# Minibinder design against a flowering-plant peptidylprolyl isomerase

The target is a peptidylprolyl isomerase from Mesangiospermae.

Target sequence: MKASLLFLFLLGCTLIYAKTTKDVTELQIGVTGRPASCDIQAHKGDRIKVHYRGKLTDGTVFDSSFERGDPIEFELGAGQVIKGWDQGLLGMCVGEKRKLKIPAKLGYGPQGSPPTIPGGATLIFDTELVSVNGKPSSGGNSNDVDDSEL

Starting binder sequence: MKLDLDLSEEEVKEIVEEIREKYGLSEEMAENIVKLILKFKEYYKNNPDILDSIEEKIKEAKEDKEKYGNAMQIRAPGYELLLVLKELLKER

In silico complex, binder last:
């Protein structure tokens, strides 16, 4: 009987303000920027270039292509990147910006990628599609690489 | 091997500046790399084979870069962190 009371106290203490709130169980896709037109879209099998910033749920940035000036290039839907990217970037317009919240099962799993990514981590990626098959944005929606100024 | 990452505030500032210059990173990104390394200090202490694992991961990332280009960074995230960590552990 008394052990149950101890569990209730521990549960009550964790409810005050545990910052566990950013974990997700399924992929969440938010469009954070739209080009003026969507002339070119990424489909499965396309070679795409993507700028990104990757964060853990506590806000720690573990990688970013923006500071290097070198977008990542890969074949979409081919398993060259984590599953959350292969799923979350489908249909993206050139010049579009997306925020992806990726559960561990679509990221690096329960094992993570130590020392950088702890096991079970939810990942947050800010992404921007630069080109599809070498084709950049067709209009005045040039890459806004300086919007990271805060 | 000594895996003690007890860095003074002054040593942290020096390392952050070296990272900025060597890899062309922002001060914020360089600080985040050092913070992440220090956050996992106990992990490194309890895993004495960490240098062998880091070198293997770096070797794989270089091979993947030739095969997939920069996509390797999403397969093995934090390539710059691995390079910094290797330097810190070998020089300490």
């Amino acid at each position: 009987m008394k052990a149950s009371l101890l569990f209730l106290f521990l549960l009550g203490c964790t409810l005050i303000y545990a910052k566990t709130t950013k974990d997700v169980t399924e992929l969440q896709i938010g469009v954070t920027g739209r080009p003026a037109s969507c002339d070119i879209q990424a489909h499965k099998g396309d070679r795409i270039k993507v700028h990104y910033r990757g964060k853990l749920t506590d806000g720690t940035v573990f990688d970013s292509s923006f500071e290097r000036g070198d977008p990542i290039e890969f074949e979409l839907g081919a398993g060259q990147v984590i599953k959350g990217w292969d799923q979350g970037l489908l249909g993206m317009c050139v010049g579009e910006k997306r925020k992806l919240k990726i559960p561990a099962k679509l990221g690096y799993g329960p094992q993570g990628s130590p020392p950088t990514i702890p096991g079970g981590a939810t990942l947050i990626f800010d992404t921007e599609l630069v080109s599809v098959n070498g084709k950049p944005s067709s209009g005045g929606n040039s890459n806004d690489v300086d919007d990271s100024e805060l | 091997m000594k895996l003690d990452l007890d860095l003074s505030e002054e040593e942290v500032k020096e390392i952050v500046e070296e990272i900025r210059e060597k890899y062309g990173l922002s001060e914020e990104m360089a600080e985040n790399i050092v913070k992440l390394i220090l956050k996992f200090k106990e992990y490194y202490k309890n895993n004495p084979d960490i240098l062998d694992s880091i070198e293997e991961k770096i070797k794989e990332a270089k091979e993947d870069k030739e095969k997939y280009g920069n996509a390797m960074q999403i397969r093995a995230p934090g390539y710059e962190l691995l390079l910094v960590l290797k330097e810190l552990l070998k020089e300490r």

All structures and binding effects described here are predicted by computation, and none has been measured.

1. The first mutant carries the binder edits R75M and E80K, and it ranks lower than the starting design. In the starting design, R75 lies against target Q80 and hydrogen bonds to the backbone of target G79 and Q80. Binder E80 forms a salt bridge with target R68, although it also sits near the negative charge of target D63. The mutant cannot be placed reliably on the target. Methionine lacks arginine's hydrogen-bond donors and lysine would face another positive charge, so either edit could be responsible.

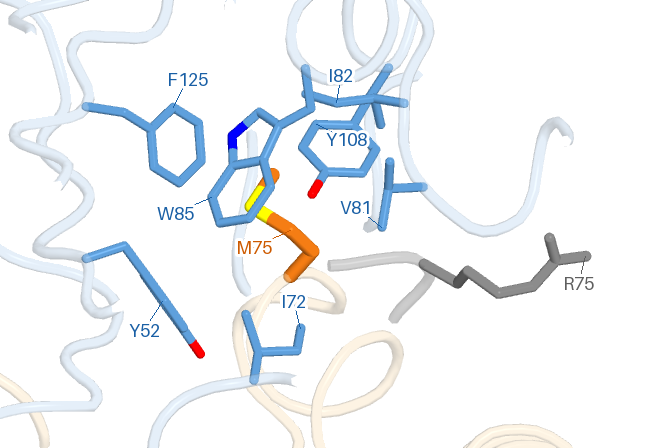
R75M overlaid on the earlier pose near target Y52, V81 and W85, with the old side chain in gray, the new one in orange and target residues in blue. Here and below, any dashes link polar atoms that lie close in one sampled model; the text counts only contacts that most of the models share.

2. With E80N and L81F, the mutant ranks lower than the starting design. Asparagine cannot keep the salt bridge to target R68, and phenylalanine adds bulk where binder L81, in helix 5, only grazes target P115 and T116. No dependable binding mode emerges, so there are no new contacts to show which edit matters.

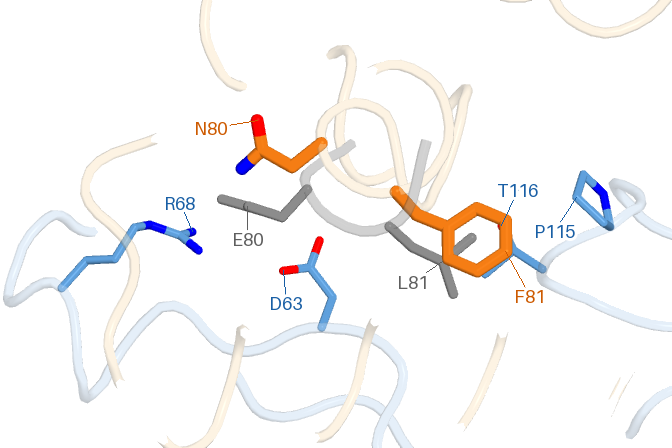
L81F and E80N with target D63, R68, P115 and T116.

3. Q73F and L81Q together rank higher than the starting design, and both are carried forward. In helix 4, binder residue 73 trades a hydrogen bond to target Y52 for packing against target R68, whose flat, charged end suits an aromatic ring. Binder Q81 engages target P115 and T116 more closely than leucine does, and hydrogen bonds to the threonine. Elsewhere, binder N70 gains hydrogen bonds to the backbone of target P71 and E73, while binder P77 loses its backbone hydrogen bond to target T116. The gain cannot be assigned to either edit alone.

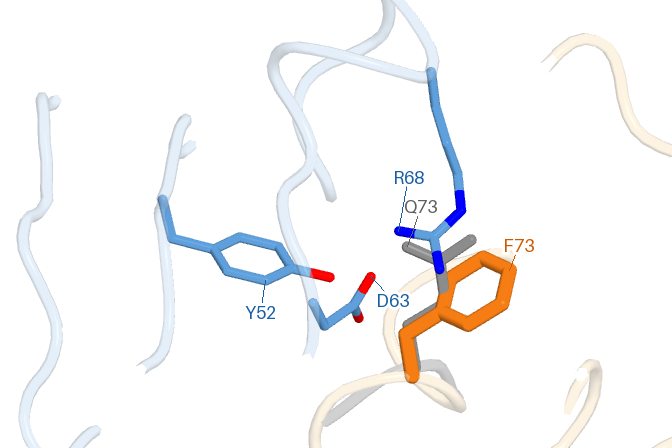
Q73F with target Y52, D63 and R68.

4. The single edit E80F ranks higher than the best design so far and is kept. It removes the salt bridge between helix 5 and target R68, and the phenylalanine makes no consistent target contact in this mutant. The contacts do not explain the improvement, but they do suggest that the salt bridge is dispensable.

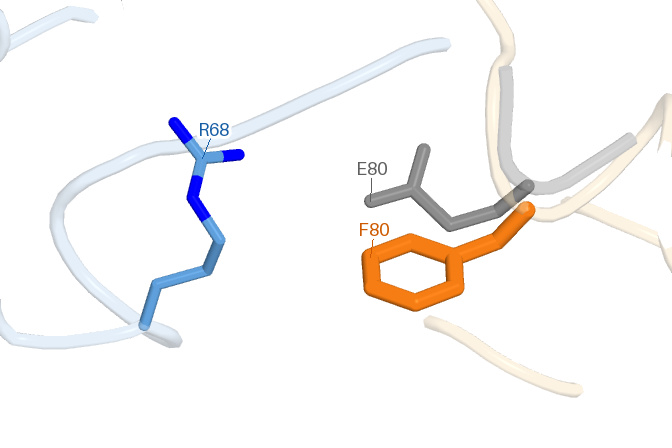
E80F with target R68.

5. Combining K57W with I74V gives a lower rank than the best design so far. Binder I74 reaches from helix 4 into a hydrophobic pocket formed by target Y52, I72, V81, I82, W85 and F125, and its backbone hydrogen bonds to target Y108. Valine, one carbon smaller, keeps that bond but no longer reaches target I82 or F125. In helix 3, binder W57 rests on target P114, which the lysine only brushes. An underfilled pocket is a plausible cause, though the tryptophan may contribute.

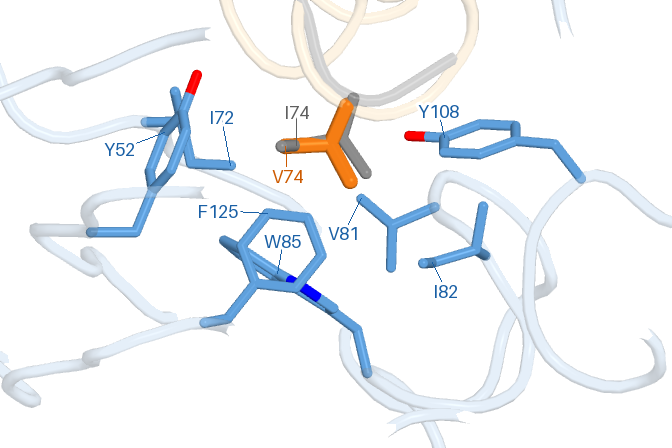
I74V with target Y52, I72, V81, I82, W85, Y108 and F125.

6. The mutant with Y68L and L85Y ranks lower than the best design so far. Both positions keep their partners: binder residue 68 still lies against target Q80, and binder residue 85 against target P115. Binder Y44 gains a hydrogen bond to the backbone of target P115, while binder R75 loses its bond to the backbone of target Q80. That loss may matter, but the contacts offer no clear explanation.

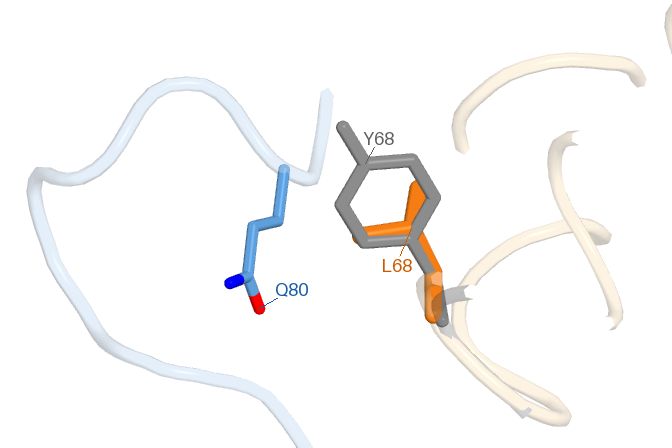
Y68L with target Q80.

7. K35H and Y68T produce a mutant that ranks far lower than the best design so far. Binder residue 35 has no lasting target contact as either lysine or histidine. The short threonine in helix 3 gives up the tyrosine's packing on target Q80 and only skims target E73. Helix 4 also loses contacts: binder N70 with the backbone of target E73, binder F73 with target R68, and binder I74 with target Y52. New packing appears on target I72, P115 and T116 but does not compensate. The tyrosine may help seat helix 4, although its edit is not tested alone.

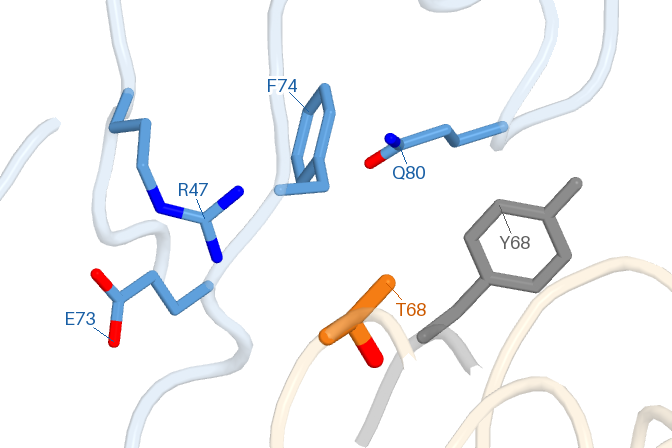
Y68T with target R47, E73, F74 and Q80.

8. Pairing L36I with I74F ranks far lower than the best design so far. In helix 2, binder I36 retains the leucine's contacts with target T60 and F62 and adds target V61. Binder F74 still touches target I72, V81, I82 and W85, but loses target Y52 and F125 along with the backbone hydrogen bond to target Y108. The likelier explanation is that the rigid ring fits the pocket poorly despite being hydrophobic.

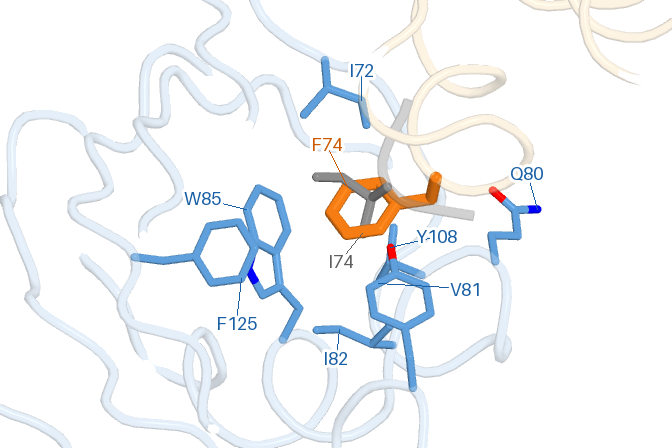
I74F with target I72, V81, I82, W85, Y108 and F125.

9. A71L alone ranks far lower than the best design so far. The binder's alanine, in helix 4, sits at the edge of contact with target I72, E73, F74, Q80 and V81. Leucine packs against target F74, but binder Y68 leaves target Q80, and binder N70 loses both its packing on target I72 and its hydrogen bond to the backbone of target P71. The larger side chain probably acts as a wedge that lifts its neighbours off the surface.

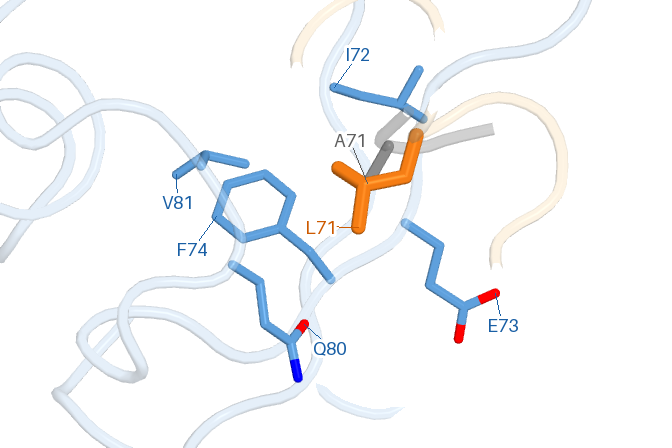
A71L with target I72, E73, F74, Q80 and V81.

10. M29H ranks about level with the best design so far and is not adopted. The methionine in helix 2 touches target D63 and E67, whereas histidine touches target E67 and R68. Binder N32 gains a hydrogen bond to target E67, and binder K39 and I50 pick up packing on target P115 or T60, the lysine on the threonine and the isoleucine on the proline. Meanwhile, binder L36 loses target T60 and binder F40 loses target P118. These exchanges appear to cancel out.

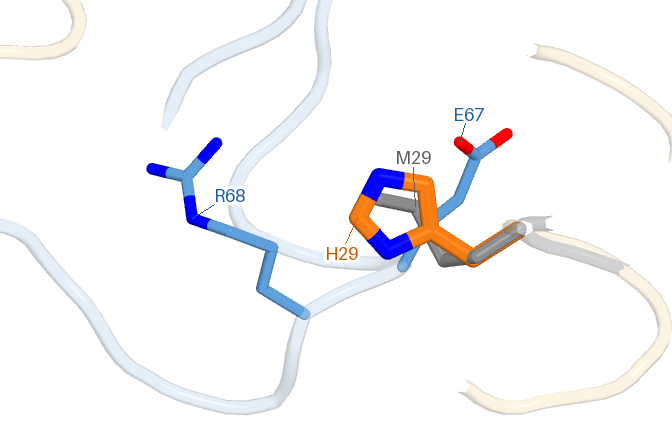
M29H with target E67 and R68, with the old binder overlaid on the new pose.

11. With I74E, the rank is far lower than that of the best design so far. The isoleucine fills the target's hydrophobic pocket, and the glutamate mutant has no reliable predicted placement. Burying a carboxylate among largely nonpolar side chains means stripping away its water with little in return, which is the likely cost of this single edit.

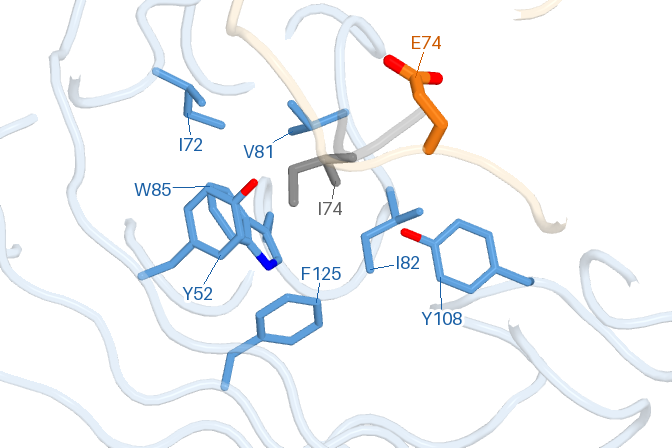
I74E overlaid on the earlier pose among target Y52, I82, W85, Y108 and F125.

12. The mutant carrying I74F and R75E ranks far lower than the best design so far. Its position on the target is uncertain, so only the old contacts offer clues. Phenylalanine again replaces the pocket-filling isoleucine, and glutamate cannot donate the hydrogen bonds that binder R75 makes to the backbone of target G79 and Q80. Two adjacent anchors are probably disturbed at once.

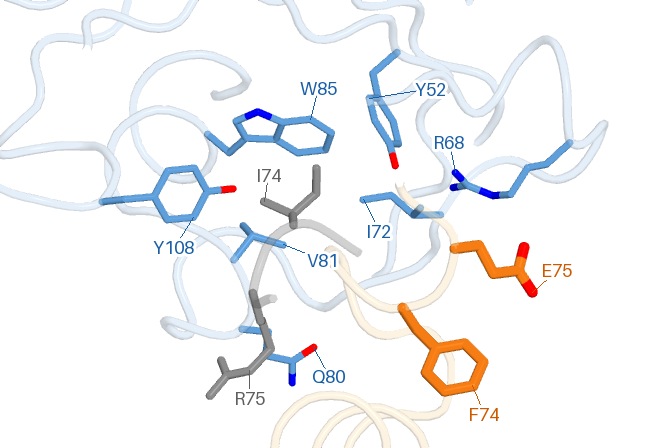
I74F and R75E overlaid on the earlier pose near target Y52, Q80, V81, W85 and Y108.

13. N70Y on its own ranks far lower than the best design so far. The binder's asparagine lies against target I72 and hydrogen bonds to the backbone on either side, at target P71 and E73. Tyrosine preserves the packing but makes neither bond. This points to the small amide, which can both donate and accept hydrogen bonds, as the feature that suits this exposed stretch of backbone.

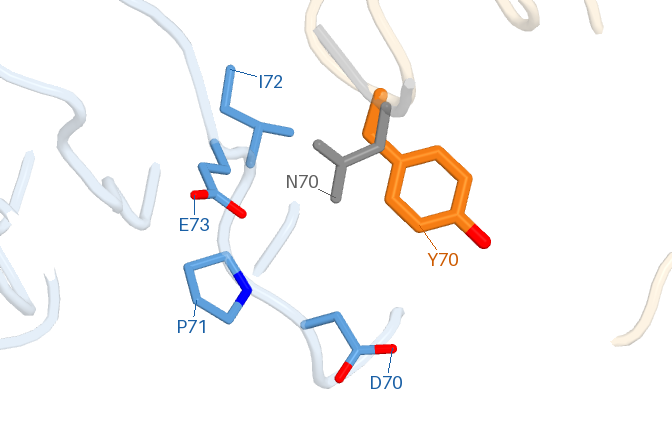
N70Y with target D70, P71, I72 and E73.

14. Together, K39G and Q81E rank far lower than the best design so far. Binder K39 forms a salt bridge with target D58, and binder Q81 hydrogen bonds to target T116 and the backbone of target P115. The mutant yields no well-defined complex. Glycine removes the charge and may loosen helix 2, while glutamate cannot donate a hydrogen bond to a backbone carbonyl. Either could account for the drop.

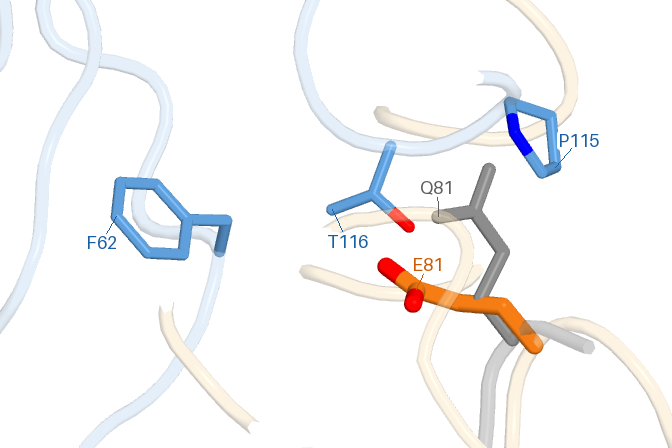
Q81E overlaid on the earlier pose near target F62, P115 and T116.

15. The edit P77F leaves the mutant ranked far lower than the best design so far. The proline sits in the binder loop between helices 4 and 5, nestled against target F62, Y108, S113 and I117. With phenylalanine, the prediction does not settle on a binding mode. The larger ring may not fit there, and the loop may also depend on proline's restricted backbone for its shape.

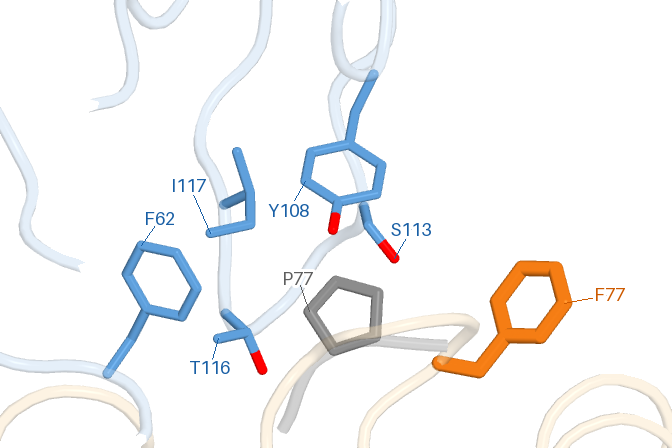
P77F overlaid on the earlier pose near target F62, Y108, S113, T116 and I117.

16. N70I combined with G78N ranks far lower than the best design so far. An isoleucine side chain cannot reproduce the asparagine's hydrogen bonds to the backbone of target P71 and E73. Binder G78 only brushes target T116, but glycine may allow a close approach or a tight turn in its loop. The mutant has no trustworthy modelled complex, and the two effects cannot be separated.

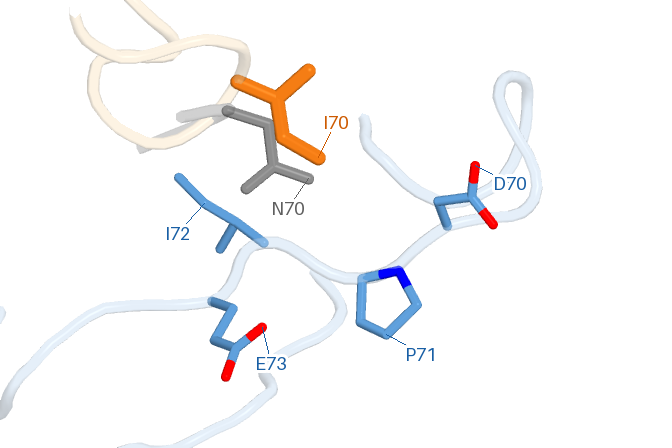
N70I with target D70, P71, I72 and E73.

17. With S53V and E87D, the mutant ranks higher than the best design so far, and both edits are kept. Neither original residue has a consistent target contact. Binder D87 has none either, and binder V53 only just reaches target P114. The clearer changes are elsewhere in helix 3: binder I50 now packs against target P115, and binder K57 hydrogen bonds to target S113 and lies against target P114. The helix may sit better on this proline-rich loop, but neither edit can take the credit alone.

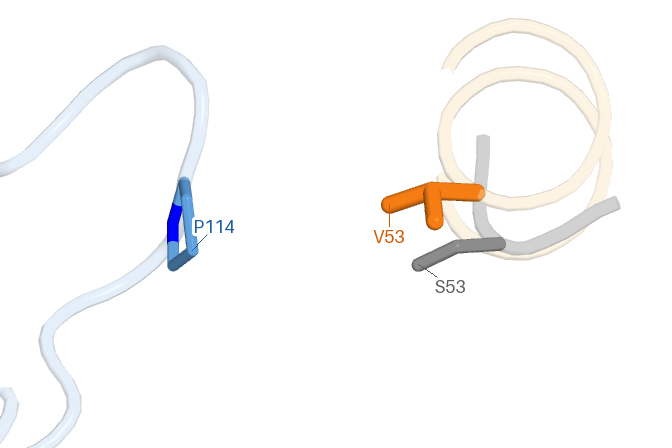
S53V with target P114.

18. K39A and I74S give a far lower rank than the best design so far. Alanine removes the lysine that pairs with target D58 and rests on target T60, while serine is small and polar for the pocket that binder I74 fills. No reliable placement is predicted. The other results at binder position 74 make serine a likely cause, though the lost salt bridge may add to it.

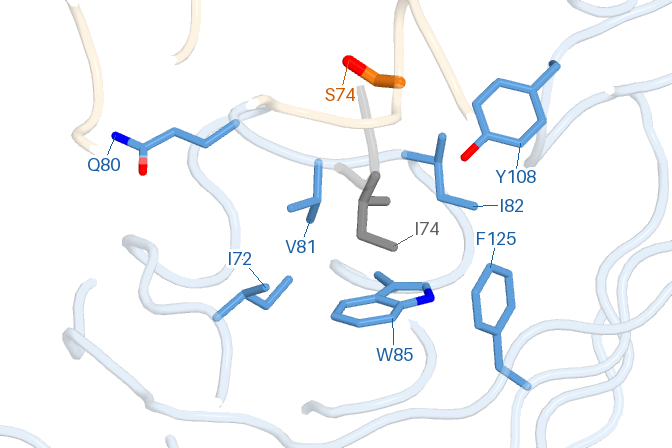
I74S overlaid on the earlier pose among target I72, V81, I82, W85, Y108 and F125.

The best design overall is mutant 17, which carries S53V, Q73F, E80F, L81Q and E87D. It ranks far higher than the starting design, and its interface is predicted with confidence.

Final binder sequence: MKLDLDLSEEEVKEIVEEIREKYGLSEEMAENIVKLILKFKEYYKNNPDILDVIEEKIKEAKEDKEKYGNAMFIRAPGYFQLLVLKDLLKER

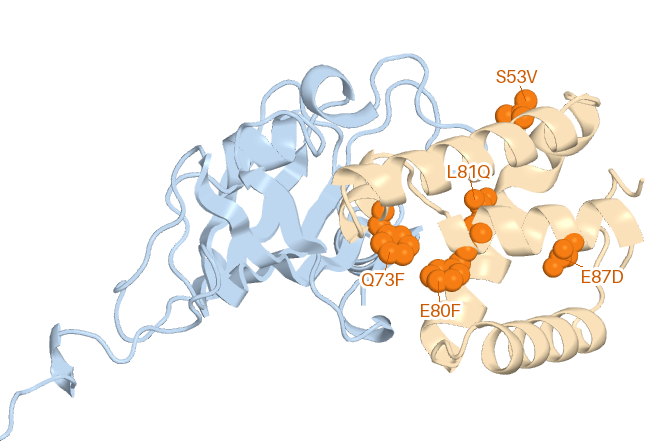
The whole final complex, with the target in pale blue, the binder in pale orange and the side chains that differ from the start as orange spheres.

Against this target, the predictions favor an interface centred on binder helix 4 and the loop after it. Isoleucine at binder position 74 fills the pocket around target W85, and every mutant with a smaller, aromatic or charged residue there ranks lower. Around it, the preferred binder residues are asparagine at 70 for hydrogen bonds to the target backbone, a small alanine at 71, and proline at 77 against target F62 and Y108. Paired edits also support keeping binder Y68 and R75 beside target Q80, and binder K39 opposite target D58.

The gains come at the edges of this core. The predictions favor phenylalanine at binder position 80 and, as a pair, phenylalanine at 73 with glutamine at 81. In the final model both rings lie against target R68, and the glutamine hydrogen bonds to target P115 and T116. Binder Y43, Y44, I50, K57 and L82 cover the same proline-rich target loop. The changes to avoid are charge or a different shape in the pocket, added bulk at binder positions 71 and 77, and the removal of side chains that hydrogen bond to the target's backbone.